Student: The target is a GNAT family N-acetyltransferase from Staphylococcus auricularis, with this sequence: MKFEVVTTKAQLEDVFEVRKAVFVKEQDVPLDIEIDEYEHEATHIVGYNETDKAIACACFRPYTNDSTIKVERVAISSDQRGQGLGFKLMRFVEEQARKEGYTHAILNAQSHAQGFYERLGYHVTGSPFYEANIEHITMKKPL

The starting binder is a nanobody: EVQLVESGGGLVQAGGSLRLSCVASGITKPILQMAWYRQPPGNERDWVATIVGEITYYADSVKGRFTVSRDNAKNTLYLQMNSLEPEDTATYYCWDYGNRIWGQGTLVTVSS

A model of the two together, with the target as the first chain:
């Protein structure tokens, strides 16, 4: 299992394939909502299994006037879930952000994943809301 | 301490070209993600282009005319500006996302 910061076009294509499989195809998120104006600010992370298949992704970007990142598009391929890969992915993201001098992370978790992020040390900071017909909750963590 | 110094600005006629450089010094870690921004006179700073490794992004207003690139051996970011228009007149800044610092800027004036 290998996580990498995306620096090549091939890696970026792998990220979008995972994002489309999980968010567009599995969760029915419209494509035009999935891709937004902040892509140029994002640091993308891709995860490969032992056969070099892309099975995980996430991204983070600067969150306005703070030393805070916003973590987005955290995804594990459905056939790879239940193996602790989500924790490894998030630890990689957080370590990269810490190396870049960020001190906090914020994310909009799908409500069903709240417990996963709580185990990583995130805390709820708002009321639930809907995006793309999926309930979300904002969560924050010091890094 | 990382420092960014832009150069290559100047006065150019519409339709002309310029190449801007941004030299990074004090580098202790590889620079992953850098961008060009510009501030037209009397206006806010606008995003122009971003580079992450081999990946490039461009604002719609410059797509097809500007090219961002870098030379990692020289720790230098470039912006090749072609088919310049008077609306491209601005102070151009480089930005390092990883260290969250700006350069001092280089002025580009495009005359009609």
């Amino acid at each position: 299992m290998k996580f990498e910061v995306v620096t090549t076009k091939a890696q970026l294509e792998d990220v979008f394939e995972v994002r489309k499989a999980v968010f567009v195809k599995e969760q029915d998120v419209p494509l035009d909502i999935e891709i937004d104006e902040y892509e140029h600010e994002a640091t993308h992370i891709v995860g490969y299994n032992e056969t070099d298949k892309a099975i995980a992704c996430a991204c983070f970007r600067p969150y306005t006037n703070d030393s805070t990142i916003k973590v987005e598009r955290v995804a594990i391929s459905s056939d790879q879930r239940g193996q602790g890969l989500g924790f490894k992915l998030m630890r990689f993201v957080e370590e990269q952000a810490r190396k870049e001098g960020y001190t906090h992370a914020i994310l909009n978790a799908q409500s069903h994943a709240q417990g996963f992020y709580e185990r990583l040390g995130y805390h709820v900071t708002g009321s639930p809301f809907y995006e793309a017909n999926i309930e979300h909750i904002t969560m924050k963590k010091p890094l | 301490e990382v420092q960014l110094v832009e150069s290559g600005g100047g006065l150019v006629q519409a339709g002309g070209s310029l190449r801007l450089s941004c030299v990074a010094s004090g580098i202790t870690k590889p620079i992953l993600q850098m961008a060009w921004y510009r501030q037209p006179p009397g206006n806010e700073r606008d995003w122009v282009a971003t580079i992450v490794g081999e990946i490039t992004y461009y604002a719609d207003s410059v797509k097809g005319r500007f090219t961002v690139s870098r030379d990692n051996a020289k720790n230098t970011l470039y912006l090749q500006m072609n088919s310049l228009e008077p609306e491209d007149t601005a102070t151009y800044y480089c930005w390092d996302y990883g260290n969250r610092i700006w350069g001092q800027g280089t002025l580009v004036t495009v005359s009609s």

Where do they meet?

Tutor: On a patch of helices, strands and loops. With each chain numbered sequentially, without an antibody scheme, binder L32 in CDR1 and E54 and I55 in CDR2 gather around target T7. Binder Q33, W47 and Y57 surround target H40. In CDR3, Y97 lies against target E41, and R100 meets target G101 and Y102. Every structure and binding effect we discuss is computed, not measured.

Student: What happens with the first candidate, G98Q in CDR3?

Tutor: It scores below the starting design and is dropped. Glycine only grazes target E100, while glutamine rests against it. That added contact does not explain the setback.

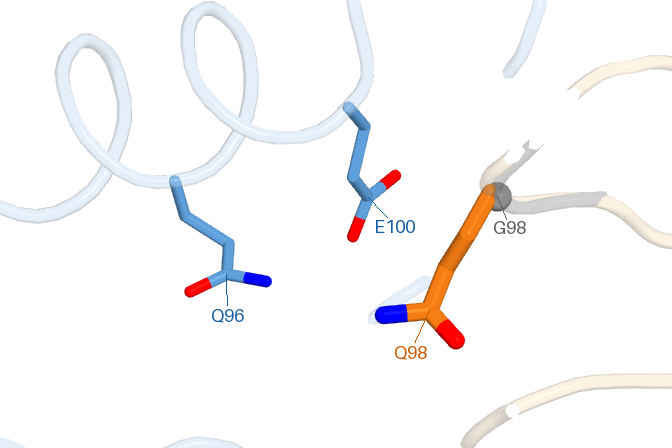
Binder edit G98Q near target Q96 and E100, with the old side chain gray, the new one orange and target residues blue. The close-ups each come from a single predicted structure, whose polar contacts are dashed; the text follows the consensus of the predictions, so the two can differ.

Student: And V52N, in CDR2?

Tutor: It is predicted to be tolerated, with no gain, so valine stays. Both side chains skim target V6 and T7. Asparagine also brushes target A42, whose backbone gains a hydrogen bond from binder Q33, to no evident benefit.

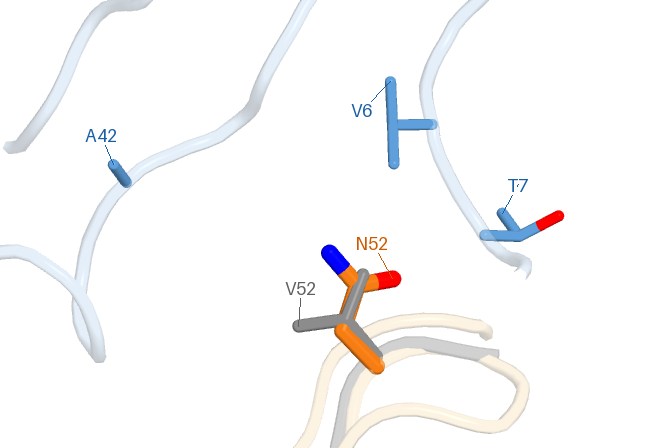
Binder edit V52N near target V6, T7 and A42.

Student: What about T56L, in the same loop?

Tutor: It scores about level with the start and is not kept. Neither side chain contacts the target consistently, so the extra hydrophobic surface probably has nothing to cover.

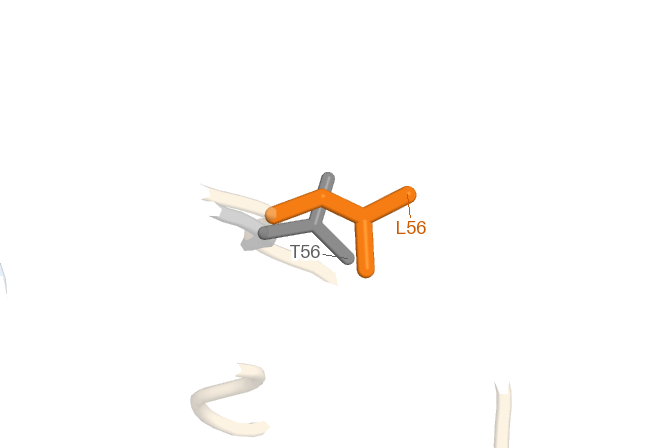
Binder edit T56L, with no target residue close enough to be drawn.

Student: What does L32R do in CDR1?

Tutor: The modelled interface improves, making this the best design so far. Leucine leans on target T7. Arginine instead lies against target V5, hydrogen-bonds to T43 and forms a salt bridge with E100. Binder R100 also gains a hydrogen bond to the backbone of target E100. A long, positively tipped side chain plausibly suits this mix of nonpolar and acidic neighbours.

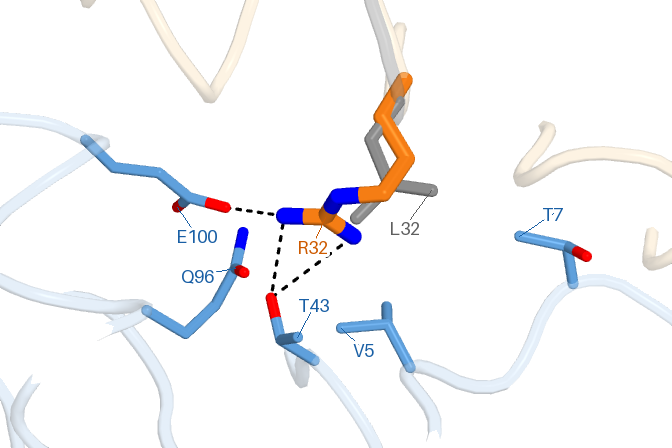
Binder edit L32R near target V5, T7, T43 and E100.

Student: With L32R carried forward, how does R100M in CDR3 fare?

Tutor: It is predicted to be severely damaging, so arginine stays. Arginine hydrogen-bonds to the backbone of target E100 and rests on Y102. Methionine, whose side chain cannot donate that bond, sits against target N65 instead, and binder R32 loses contact with target V5. The edit seems to remove an anchor.

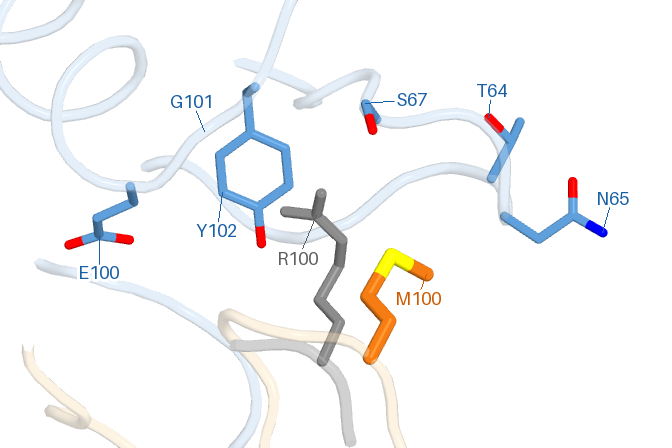
Binder edit R100M near target N65, E100, G101 and Y102.

Student: What about Q33H, in CDR1?

Tutor: The predicted effect is positive, and L32R+Q33H becomes the best design so far. Histidine keeps glutamine's hydrogen bond to the backbone of target H40 and adds packing against E41 and A42. Binder T50 also gains a hydrogen bond to target H40. The ring may fill this space more snugly while preserving the polar contact.

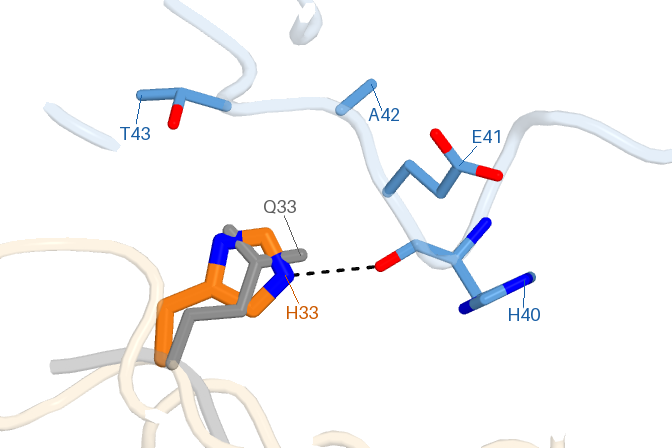
Binder edit Q33H near target H40, E41 and A42.

Student: And Y97F, in CDR3?

Tutor: The predicted effect is neutral, and tyrosine is retained. Either ring lies against target E41 and P62, which suggests that the hydroxyl contributes little.

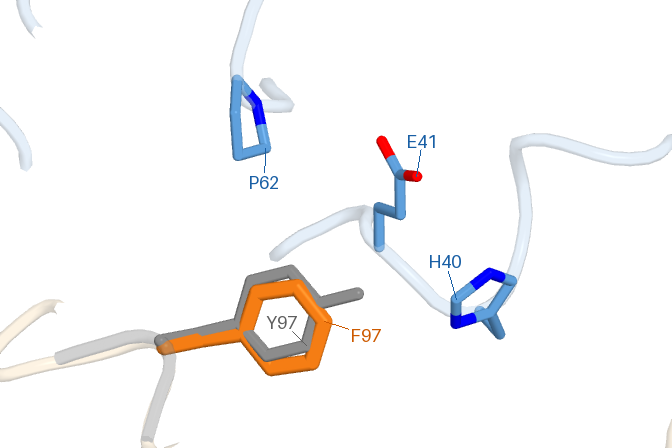
Binder edit Y97F near target H40, E41 and P62.

Student: How does G53S in CDR2 compare?

Tutor: This candidate is less likely to bind, by the model, so glycine stays. Serine presses against target T7, which glycine only brushes. Meanwhile, binder R32 loses contact with target V5, binder E54 with target T8, and binder R100 loses a hydrogen bond to the backbone of target G101. Even a small side chain here may nudge the binder out of position.

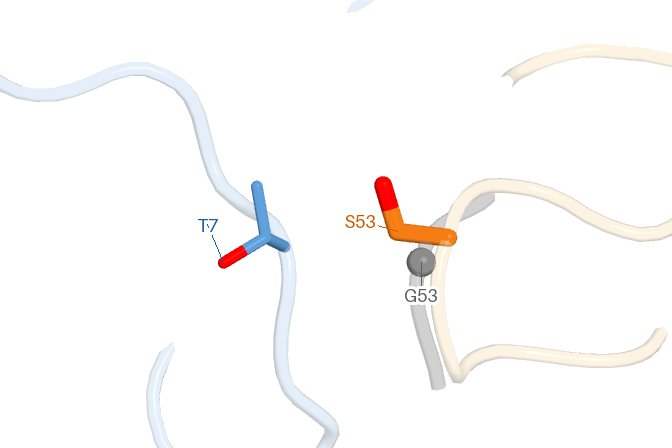
Binder edit G53S near target T7.

Student: What happens with R32Y?

Tutor: It scores about the same as the best design so far and is not adopted. Arginine contacts target V5 and forms a salt bridge with E100. Tyrosine covers target V5 and T7 and hydrogen-bonds to E100, so a positive charge appears dispensable here.

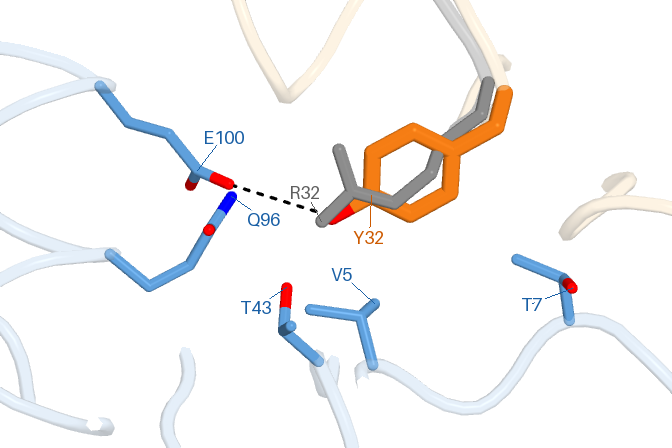
Binder edit R32Y near target V5, T7 and E100.

Student: What does G98Q do on top of L32R+Q33H?

Tutor: Here it is predicted to be advantageous, and L32R+Q33H+G98Q becomes the best design so far. Glutamine, like glycine, only grazes target E100, but binder R32 gains packing against target T7. Any benefit may be indirect, and the contacts do not settle its cause. Since the same edit scores below the starting design when made alone, its effect evidently depends on the surrounding sequence.

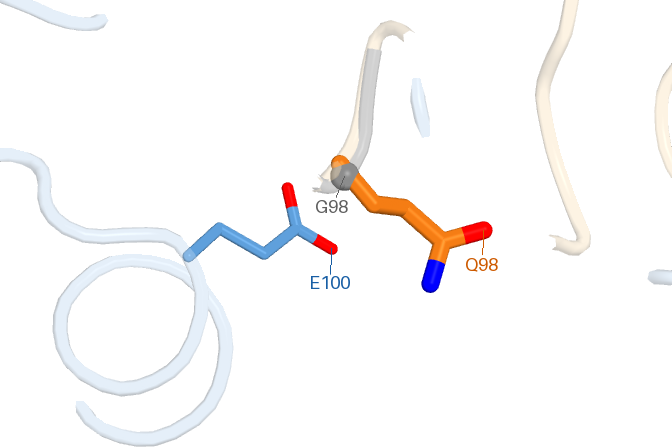
Binder edit G98Q near target E100.

Student: And V52N on this background?

Tutor: Again the prediction hardly moves, and valine stays. Its glancing contacts with target V6, T7 and H40 give way to a hydrogen bond from asparagine to the backbone of A42, while binder R100 gains packing against target D66. The new bond may merely repay the cost of taking an amide out of water.

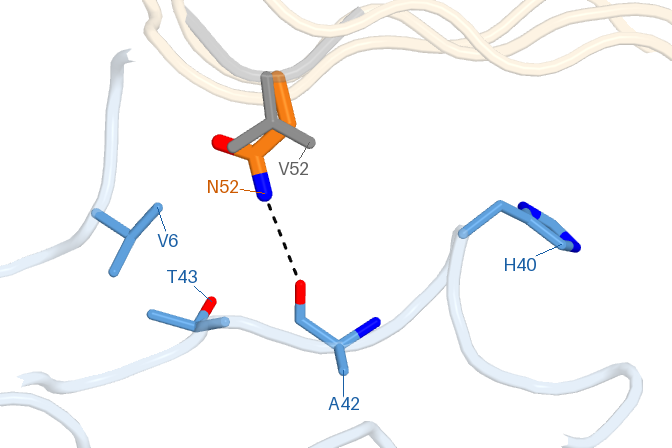
Binder edit V52N near target V6, H40 and A42.

Student: What about R32L, which restores the original residue?

Tutor: It is predicted to be tolerated, with no real change, so arginine remains. Leucine gives up the salt bridge to target E100 and the contact with V5, and only skims T7. The contacts do not explain why this costs so little. With binder H33 and Q98 present, arginine's earlier advantage may be redundant.

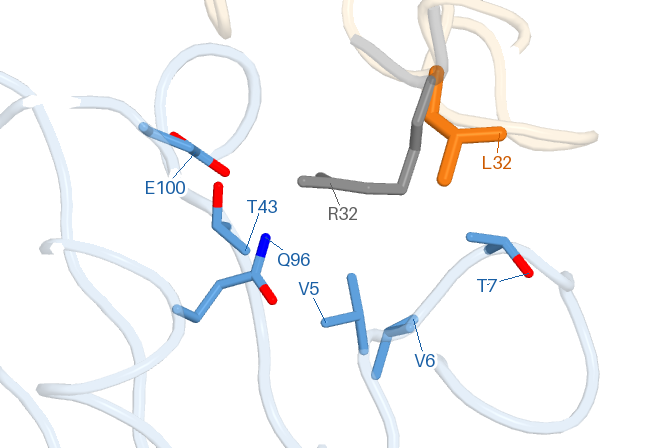
Binder edit R32L near target V5, T7 and E100.

Student: How does R100Y fare?

Tutor: It scores far below the best design so far and is dropped. Arginine now hydrogen-bonds to the backbones of target D66, E100 and G101 while resting on Y102. Tyrosine lies against target P62, D66 and Y102 and hydrogen-bonds to Y102, but those backbone bonds vanish. As with methionine, packing apparently cannot replace arginine's spread of hydrogen-bond donors.

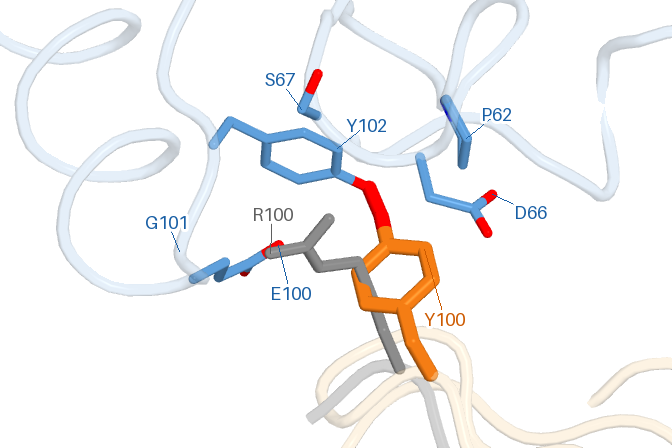
Binder edit R100Y near target P62, D66, E100, G101 and Y102.

Student: And I31L, in CDR1?

Tutor: The modelled interface is essentially unchanged, and isoleucine is kept. Neither isomer makes lasting contact with the target, which probably explains why moving the branch matters little.

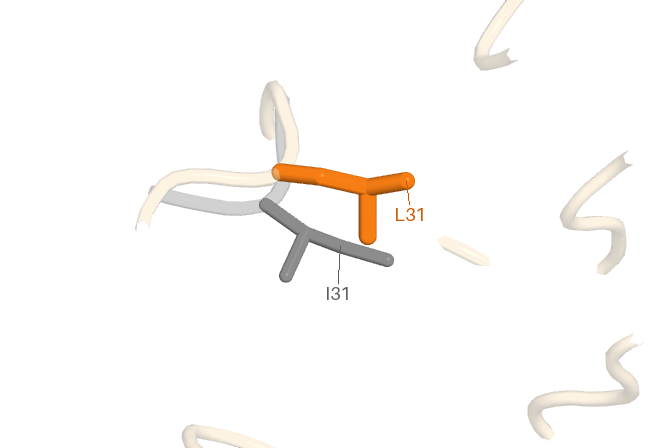
Binder edit I31L, with no target residue near enough to appear.

Student: What does H33K do?

Tutor: The modelled interface deteriorates sharply, so histidine stays. Lysine still lies against target E41, but hydrogen-bonds to the backbones of E41 and A42 instead of H40. Binder T50 loses both its hydrogen bond and its packing with target H40, and binder R100 loses its bond to the backbone of target E100. Nearby acidic residues might seem to invite lysine, yet its long, flexible chain appears to unsettle the arrangement that histidine supports.

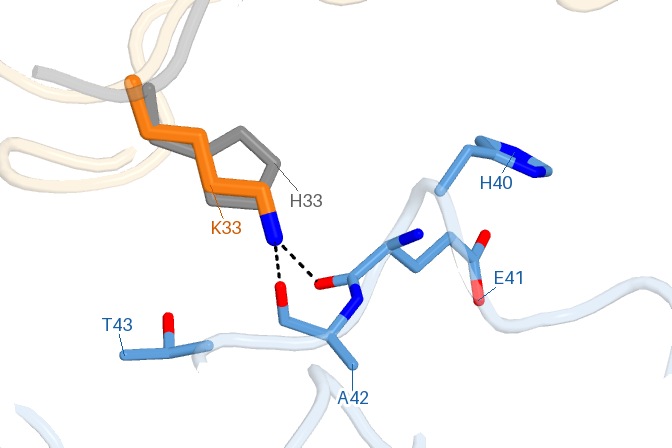
Binder edit H33K near target H40, E41 and A42.

Student: What about K29R, in CDR1?

Tutor: It is about as likely to bind, by the model, and is not carried forward. In this design lysine has no persistent target partner, whereas arginine hydrogen-bonds to the backbone of target K99. Binder R32 gains a hydrogen bond to target T43 but loses contact with T7, so the changes may offset one another.

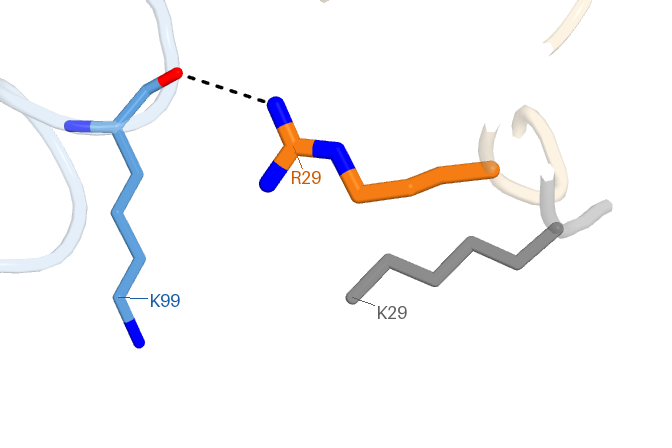
Binder edit K29R near target K99.

Student: Which design is best overall?

Tutor: L32R+Q33H+G98Q, which scores far above the start and has a confidently predicted interface. Its sequence is: EVQLVESGGGLVQAGGSLRLSCVASGITKPIRHMAWYRQPPGNERDWVATIVGEITYYADSVKGRFTVSRDNAKNTLYLQMNSLEPEDTATYYCWDYQNRIWGQGTLVTVSS

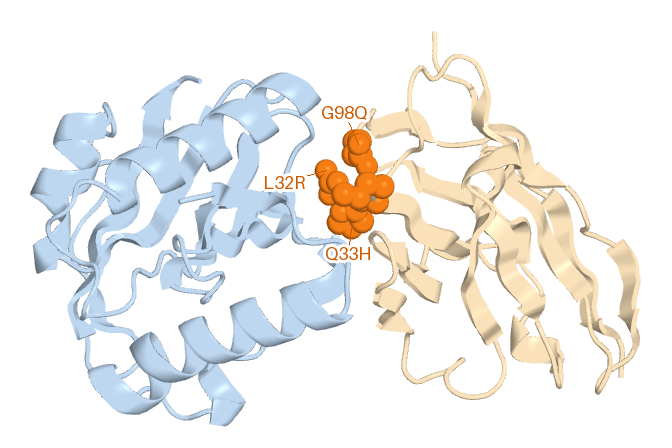
The whole final complex, with the target pale blue, the binder pale orange and side chains that differ from the start as orange spheres.

Student: So what does this target want from a binder?

Tutor: The predictions favor arginine at binder position 100, bonding to the backbones of target D66, E100 and G101 and resting on Y102. They also favor histidine at binder position 33, bonding to the backbone of target H40 with its ring against E41. Binder W47 in the framework and T50 and Y57 in CDR2 complete the enclosure of target H40. Binder E54 pairs backbone to backbone with target T7, and binder I55 covers target T7, T8, K9 and L12. These supporting positions are never edited, so their preferences remain untested.

Other binder positions allow more choice. At 97, either tyrosine or phenylalanine supplies a ring against target E41 and P62. At 32, arginine helps initially, but tyrosine and leucine each match it in later designs. Glutamine at 98 is favored with L32R+Q33H and disfavored alone. The edits at 29, 31, 52 and 56 make little difference, even when they add a hydrogen bond.

The predictions argue against methionine or tyrosine at binder position 100, lysine at 33, and serine in place of glycine at 53. Each makes new contacts while sacrificing existing hydrogen bonds to the target's backbone, so the favored designs preserve those bonds around target H40, E100 and G101.